# Editing an antibody Fv against a VOC domain-containing protein

The target is a VOC domain-containing protein from Bacteroidota.

Target sequence: MKVNRFITNVCSDHLQRSADFYCELFGLDKSFESDWFMLLQSDHLELGIVKRSHDIVPEKYKHKASGFYLTFVVNNVETVHQKLIKTRYPIVDPPQDTFYGQRRMLITDPDGTLIDISSPVEGFQFE

Starting Fv, numbered sequentially along each chain: VH: QVQLVQSGAEVKKPGASVKVSCKASGYTFGYETLNWVRQAPGQGLEWMGWIYPYESITNYAQKVQGRVTMTADTSTSTAYMDLRSLRSDDTAVYYCARFLQRLNSDDEDNKDVWGQGTTVTVSS VL: DIVMTQTPLSLSVTPGQPASISCKSSQSVKSLFLIDDLYWYLQKPGQPPQLLIYEASNRYSGVPDRFSGSGSGTDFTLKISRVEAEDVGIYYCMQGAEDPYTFGQGTKVEIK

Predicted structure:
Amino acid sequence: MKVNRFITNVCSDHLQRSADFYCELFGLDKSFESDWFMLLQSDHLELGIVKRSHDIVPEKYKHKASGFYLTFVVNNVETVHQKLIKTRYPIVDPPQDTFYGQRRMLITDPDGTLIDISSPVEGFQFE
Amino acid sequence: QVQLVQSGAEVKKPGASVKVSCKASGYTFGYETLNWVRQAPGQGLEWMGWIYPYESITNYAQKVQGRVTMTADTSTSTAYMDLRSLRSDDTAVYYCARFLQRLNSDDEDNKDVWGQGTTVTVSS
Amino acid sequence: DIVMTQTPLSLSVTPGQPASISCKSSQSVKSLFLIDDLYWYLQKPGQPPQLLIYEASNRYSGVPDRFSGSGSGTDFTLKISRVEAEDVGIYYCMQGAEDPYTFGQGTKVEIK
Repeated sequence: MKVNRFITNVCSDHLQRSADFYCELFGLDKSFESDWFMLLQSDHLELGIVKRSHDIVPEKYKHKASGFYLTFVVNNVETVHQKLIKTRYPIVDPPQDTFYGQRRMLITDPDGTLIDISSPVEGFQFE
Repeated sequence: QVQLVQSGAEVKKPGASVKVSCKASGYTFGYETLNWVRQAPGQGLEWMGWIYPYESITNYAQKVQGRVTMTADTSTSTAYMDLRSLRSDDTAVYYCARFLQRLNSDDEDNKDVWGQGTTVTVSS
Repeated sequence: DIVMTQTPLSLSVTPGQPASISCKSSQSVKSLFLIDDLYWYLQKPGQPPQLLIYEASNRYSGVPDRFSGSGSGTDFTLKISRVEAEDVGIYYCMQGAEDPYTFGQGTKVEIK
């Protein structure tokens, strides 16, 4: 069995606001738009935003995300950090070097989904 | 409760300096900007700048650039605004303020909070 | 700098009547994520400003339903559906989209 596509779908109470968040912060493009679903894309990934209240989402699953988070590896996390400070966007954890060689910042998306924005630590090597 | 408590009123002569303190409680001090806003008697509100305490990053309004220093002590959750070379038109009430953070309207800790104000009078 | 222009600068209102305050910015106040970074404050005599409306149209917690904000981009309006005695003070709009943050000149609201 070969997986041809992998799409993460974020269930959202703020369809347009969530789409704008990912597009502006990570340079994704809207490749499909509707009143219940938006598909966001770049050369490297696909991200869906699904209206949480829509019937396509089963009732038991109409809750906020838990048990996972999304990681976006970017060229320079400090550039994103400066932008968030200037716009008063809440920061869960500011950029810090991790034991696994990433400089990591944590924020949340408009629906409270945890987002890891990281860039590789220069010169890091696994031992 | 989220609170910002400022130091007391000050009377200064032209050319002196003033340092106003702002002690924060009831929220996590450091990962958010703290703003300073002043208001001359009978006048509107004027933003002076902000400090991001975690990295001591500051951003000052052009009008006060070169005369103001904003600092913070995260161990005491206290911010400071030091204004130098005072002039009579610096007479104002000085406020520290934590502006509402953007997004996540469900966050109960996301409050707009102002200090009580510190009156600084500059007179010869 | 984004200039915020309020009209009128003074407003005398019969209790129970509506009031409307305009705030116009010299350029768009949309910031990151295309959100209008526009706020309305009320400053009562002898008090610090208190927030009424954030992001142009959202009522801040504890603010009565008679306050509403509208507008987008450069043209914004604060409406009070029925003015009460406790609403007396000076109303300011503020933009937080771009440094320096700027306030309108203020609109004094009085009961006549």

All structures and binding effects here are computed, and none was measured.

## H:Y54I and H:Q101I

The first variant places isoleucine at two heavy-chain positions (H: and L: mark the binder's chains; target residues have no prefix). H:Y54 in CDR-H2 rests against P94, while H:Q101 in CDR-H3 only grazes R88 and P90. Predicted binding falls far behind that of the starting design, which is retained.

Neither isoleucine makes more than a glancing contact, and H:Y52 loses its hold on H81, which hydrogen-bonds to H:E55 instead. Aromatic rings stack well on proline, so losing the tyrosine is a plausible cause, although the edits are not separated.

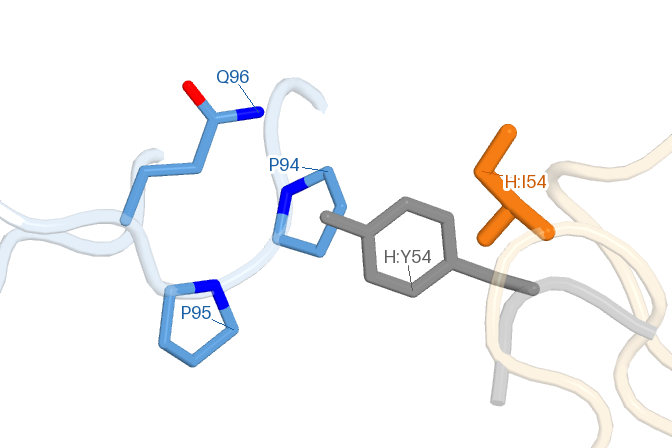
H:Y54I beside P94, P95 and Q96, with the old side chain gray, the new one orange and target residues blue. The close-ups each come from a single predicted structure, whose polar contacts are dashed; some don't hold up in repeat predictions, and the text doesn't count them.

## H:R102I and L:L34K

H:R102 in CDR-H3 forms a backbone hydrogen bond with R88, and L:L34 in CDR-L1 lies against the helical residue E24. Modeled together, the edits appear to enhance binding, and both are carried forward.

H:I102 keeps the backbone bond and adds contact with T87 and Y89, while L:K34 forms a salt bridge with E24. Either may help: one removes a positive charge near R88, and the other gives an acidic residue a partner.

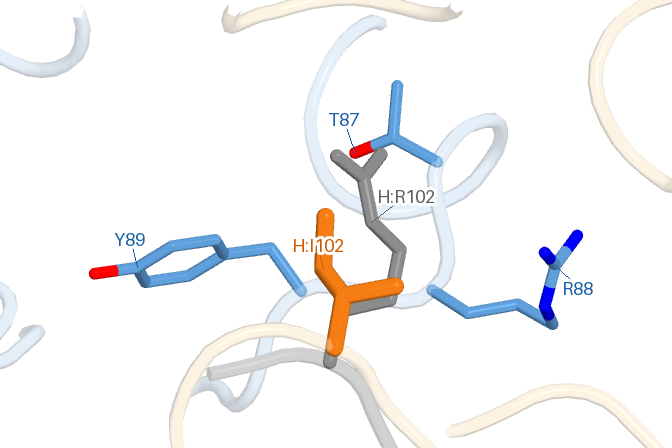
H:R102I with T87, R88 and Y89.

## H:S105E and L:D99E

Neither H:S105 in CDR-H3 nor L:D99 in CDR-L3 touches the target consistently. By the model's reckoning, the variant with glutamate at both is a stronger binder than the best design so far, and it takes that place.

H:E105 forms a salt bridge with K64, a hydrogen bond with H14 and a backbone bond with P110. L:E99 pairs with K86. The longer side chains probably reach lysines that their predecessors could not, and the gain comes despite H:E105 lying near the acidic D13 and D111.

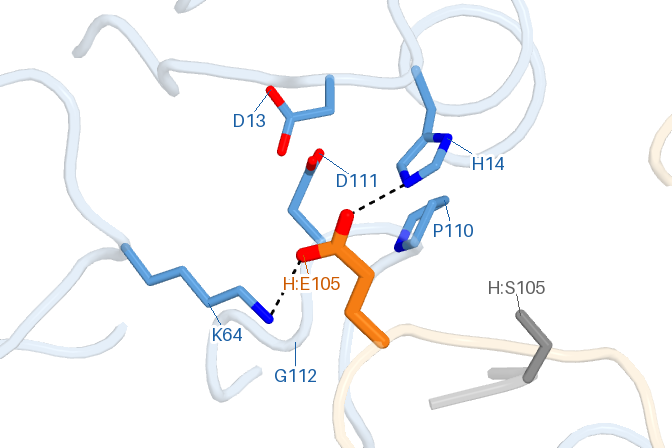
H:S105E with D13, H14, K64, P110, D111 and G112, the old binder superimposed on the new pose.

## L:L32Y and L:F33V

In CDR-L1, L:L32 contacts K83 and T87, and L:F33 sits among F21, L25, L84 and Y89. The variant shows greatly reduced predicted binding and is set aside.

L:Y32 keeps the leucine's partners and adds E24 and L25, but L:V33 merely brushes D20 and E24. Valine is probably too short to fill the hydrophobic site between the target's helices, though the bulkier tyrosine may share the blame.

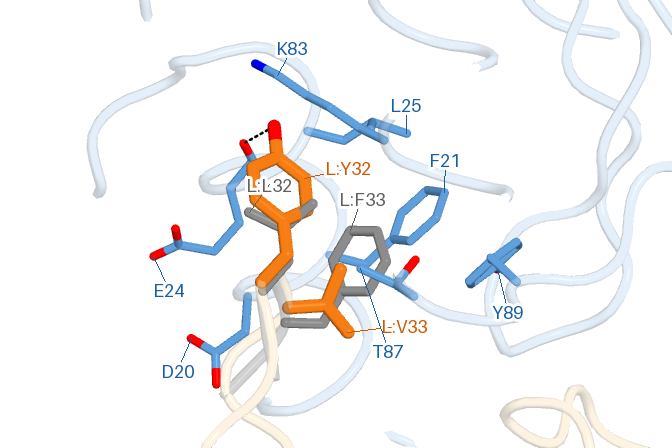
L:L32Y and L:F33V with D20, F21, E24, L25, K83, T87 and Y89.

## H:N104V and L:S31N

H:N104 in CDR-H3 hydrogen-bonds to Y89, T108 and the D109 backbone, and touches P110. L:S31 in CDR-L1 has no lasting contact. The binder bearing both edits is predicted to stick better than the best design so far, and replaces it.

H:V104 trades the hydrogen bonds for nonpolar contact with Y89, P90 and P110, a ring-rich surface that could suit valine. L:N31 stays clear of the target, so any contribution from it is not explained by direct contacts.

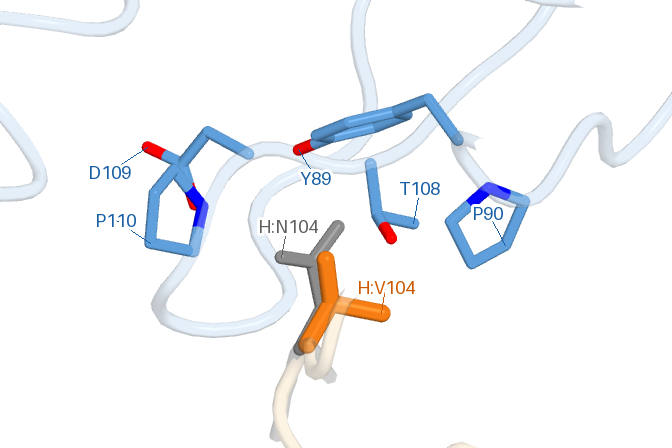
H:N104V with Y89, P90, T108, D109 and P110.

## H:I102R and H:E105P

H:I102 lies against Y89 and bonds to the R88 backbone, while H:E105 engages H14, K64 and P110. Computed binding by this variant trails that of the best design so far, so neither edit is kept.

The restored arginine retains the backbone bond but brings its charge close to R88. Proline, lacking both a carboxylate and a backbone NH, only skims P110. Repulsion and lost polar bonds could both contribute.

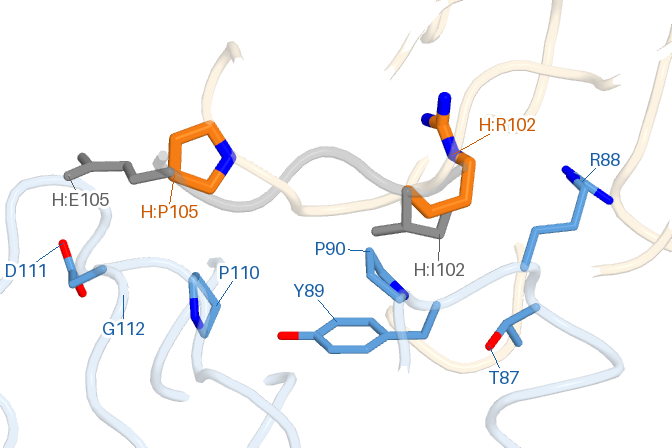
H:I102R and H:E105P with T87, R88, Y89, P90, P110, D111 and G112.

## L:I35A and L:G96A

L:I35 in CDR-L1 leans on R17, and L:G96 in CDR-L3 hydrogen-bonds to R88 through its backbone. In the model, the two alanines appear to impair binding, and they are dropped.

L:A35 no longer reaches the target. L:A96 keeps the backbone bond, but R88 loses its hydrogen bond to L:Y101 while gaining one to the H:L100 backbone. The cost may lie in the lost R17 contact or in this rearrangement.

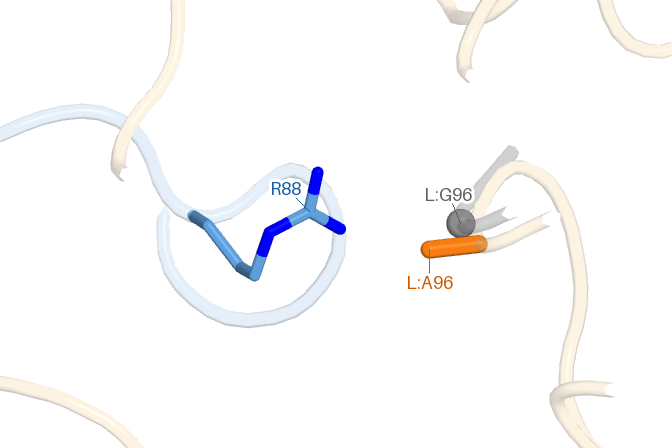
L:G96A with R88.

## H:D107P and L:G96S

H:D107 in CDR-H3 touches P90, and L:G96 again supplies its backbone bond to R88. By the model's reckoning, the variant is about as good a binder as the best design so far, which stays in place.

H:P107 has no steady contact, while L:S96 still hydrogen-bonds to R88, as does the H:L100 backbone. Unless the effects cancel, the contact at H:107 is dispensable and L:96 can accept a small polar side chain.

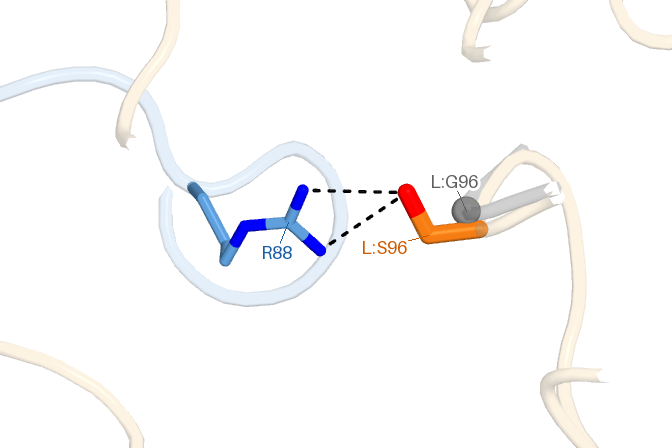
L:G96S with R88.

## H:V104N and L:K34L

Both edits restore starting residues. H:V104 covers Y89, P90 and P110, and L:K34 touches D20 and forms a salt bridge with E24. The variant shows essentially unchanged predicted binding and is not adopted.

H:N104 regains its hydrogen bonds, and L:L34 touches E24 without a charge pair. This tempers the earlier readings: neither valine nor lysine seems essential, and the gains that accompanied them may owe much to their partner edits. Opposing effects here are also possible.

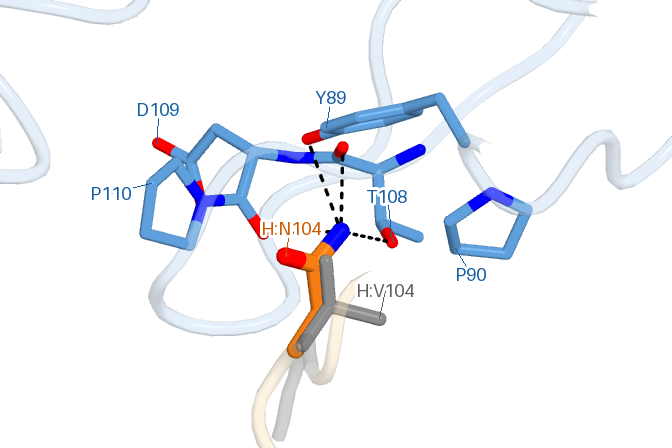
H:V104N with Y89, P90, T108, D109 and P110.

## L:L32R and L:E55V

L:L32 now contacts E24, K83 and T87, and L:E55 in CDR-L2 forms a salt bridge with R17. The binder bearing these edits is expected to stick far worse than the best design so far, and is discarded.

L:R32 pairs with E24 but also approaches the positive K83, and L:V55 leaves R17 altogether. The new salt bridge apparently cannot offset the lost one, the like-charge approach, or both.

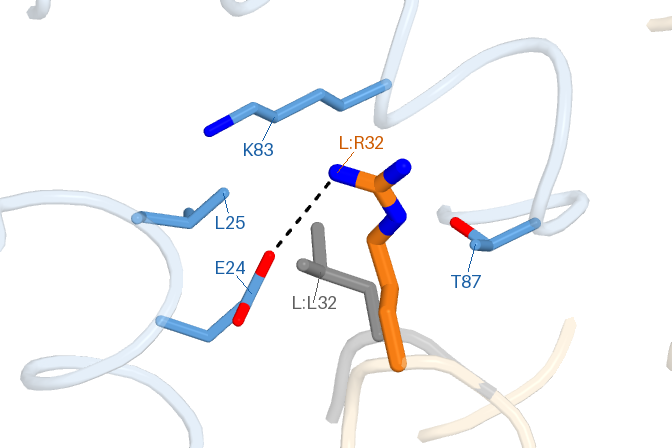
L:L32R with E24, L25, K83 and T87.

## H:N59H and L:F33M

H:N59 in CDR-H2 is in marginal contact with K86, whereas L:F33 nestles against F21, L25, T87 and Y89. Predicted binding falls below that of the best design so far, which is retained.

H:H59 is as marginal as the asparagine, and L:M33 keeps only L25. As with valine, the likely problem is the missing ring, since a flexible methionine is hydrophobic but lacks a broad face to present to F21 and Y89.

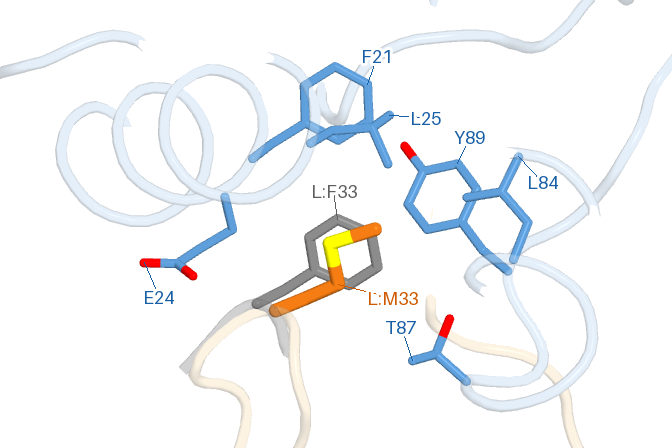
L:F33M with F21, E24, L25, L84, T87 and Y89.

## H:T33V and L:L32F

H:T33 in CDR-H1 lightly touches I85 and R88, and L:L32 lies across E24, K83 and T87. The modeled pair appears to weaken binding and is not kept.

H:V33 only grazes I85, and L:F32 exchanges T87 for L25. The contacts of L:I35 with R17 and L:K34 with D20 disappear, as does the H:E105 salt bridge. A ring at L:32 may shift CDR-L1, though the heavy-chain edit cannot be excluded.

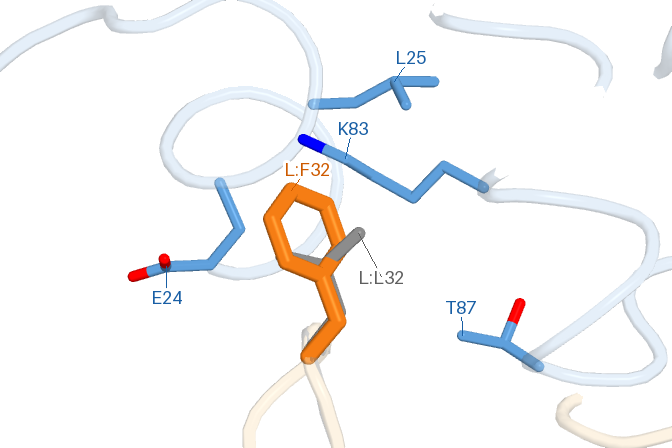
L:L32F with E24, L25, K83 and T87.

## H:I102P and L:L32D

H:I102 provides its backbone bond to R88 and contact with Y89, while L:L32 sits between E24 and K83. By the model's reckoning, this variant is a much weaker binder than the best design so far, and it is rejected.

H:P102 touches R88 but loses the bond, consistent with proline's missing NH. L:D32 pairs with K86 yet lies near the acidic E24, which loses its salt bridge to L:K34. As with arginine, a charge at L:32 finds both a partner and a like-charged neighbor, so either edit could be costly.

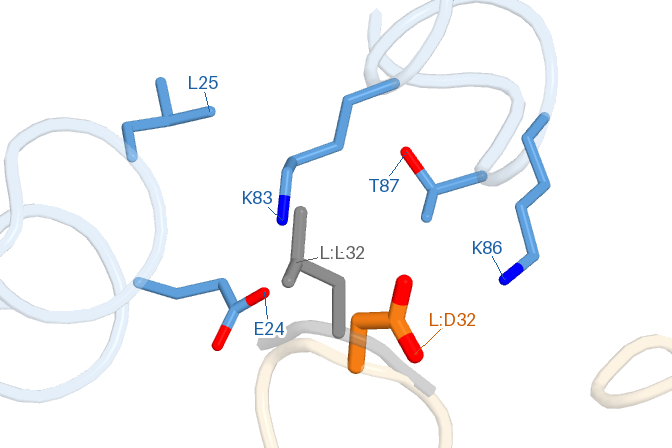
L:L32D with E24, L25, K83, K86 and T87.

## H:F99V and L:D37Y

H:F99 in CDR-H3 makes only faint contact with R88, whereas L:D37 in CDR-L1 forms a salt bridge with it. The variant shows reduced predicted binding, and neither edit is carried forward.

H:V99 remains peripheral. L:Y37 lies against T87 and R88 and hydrogen-bonds to the T87 backbone, but cannot balance the arginine's charge. That loss is the likelier explanation, although a smaller residue at H:99 might also loosen the loop.

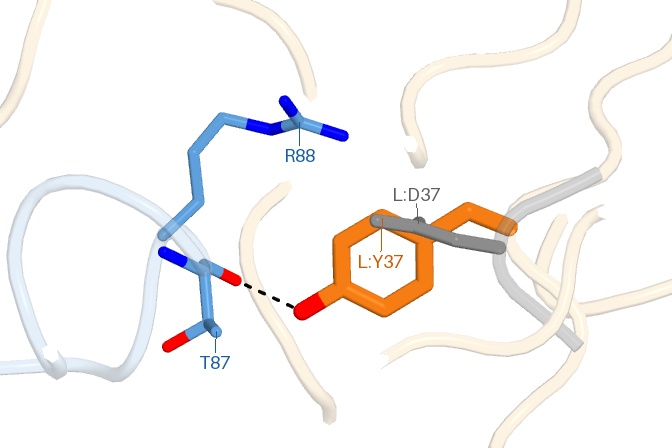
L:D37Y with T87 and R88.

## The final design

The best design overall is the H:N104V and L:S31N variant, which also carries H:R102I, L:L34K, H:S105E and L:D99E. It is predicted to bind far better than the starting design, with a confidently modeled interface.

Final sequence: VH: QVQLVQSGAEVKKPGASVKVSCKASGYTFGYETLNWVRQAPGQGLEWMGWIYPYESITNYAQKVQGRVTMTADTSTSTAYMDLRSLRSDDTAVYYCARFLQILVEDDEDNKDVWGQGTTVTVSS VL: DIVMTQTPLSLSVTPGQPASISCKSSQSVKNLFKIDDLYWYLQKPGQPPQLLIYEASNRYSGVPDRFSGSGSGTDFTLKISRVEAEDVGIYYCMQGAEEPYTFGQGTKVEIK

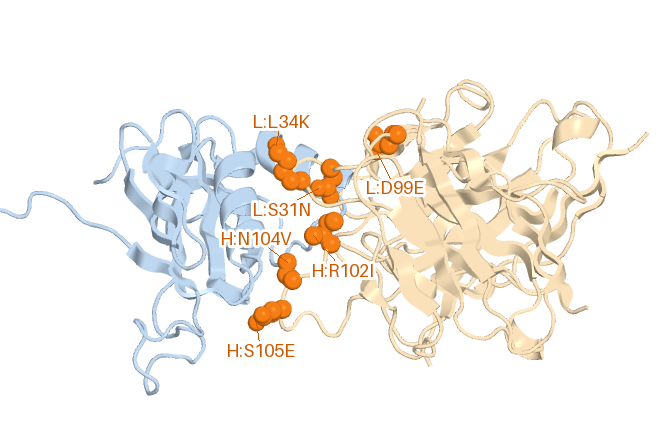
The whole final complex, with the target pale blue, the binder pale orange and side chains that differ from the start as orange spheres.

## What the predictions favor

Because every variant pairs two edits, preferences at single positions are inferences. The interface centers on R88, where the predictions favor an acidic L:D37, hydrogen bonds from L:Y39, L:Y101 and L:G96, and a nonpolar H:I102 with its backbone available for bonding. Beside it, they favor phenylalanine at L:33 against F21, L25 and Y89, and a compact, uncharged leucine at L:32. H:Y54 on P94 and H:Y52 on H81 appear worth preserving.

Around this core, the favored residues are glutamates that reach basic side chains, with H:E105 at K64, L:E99 at K86 and L:E55 at R17, where L:I35 adds nonpolar contact. There seems to be more latitude at H:104, H:107 and L:34, and for serine at L:96.

The predictions argue against charged or aromatic residues at L:32, losing the ring at L:33, arginine or proline at H:102, proline at H:105, and giving up the salt bridges to R17 and R88.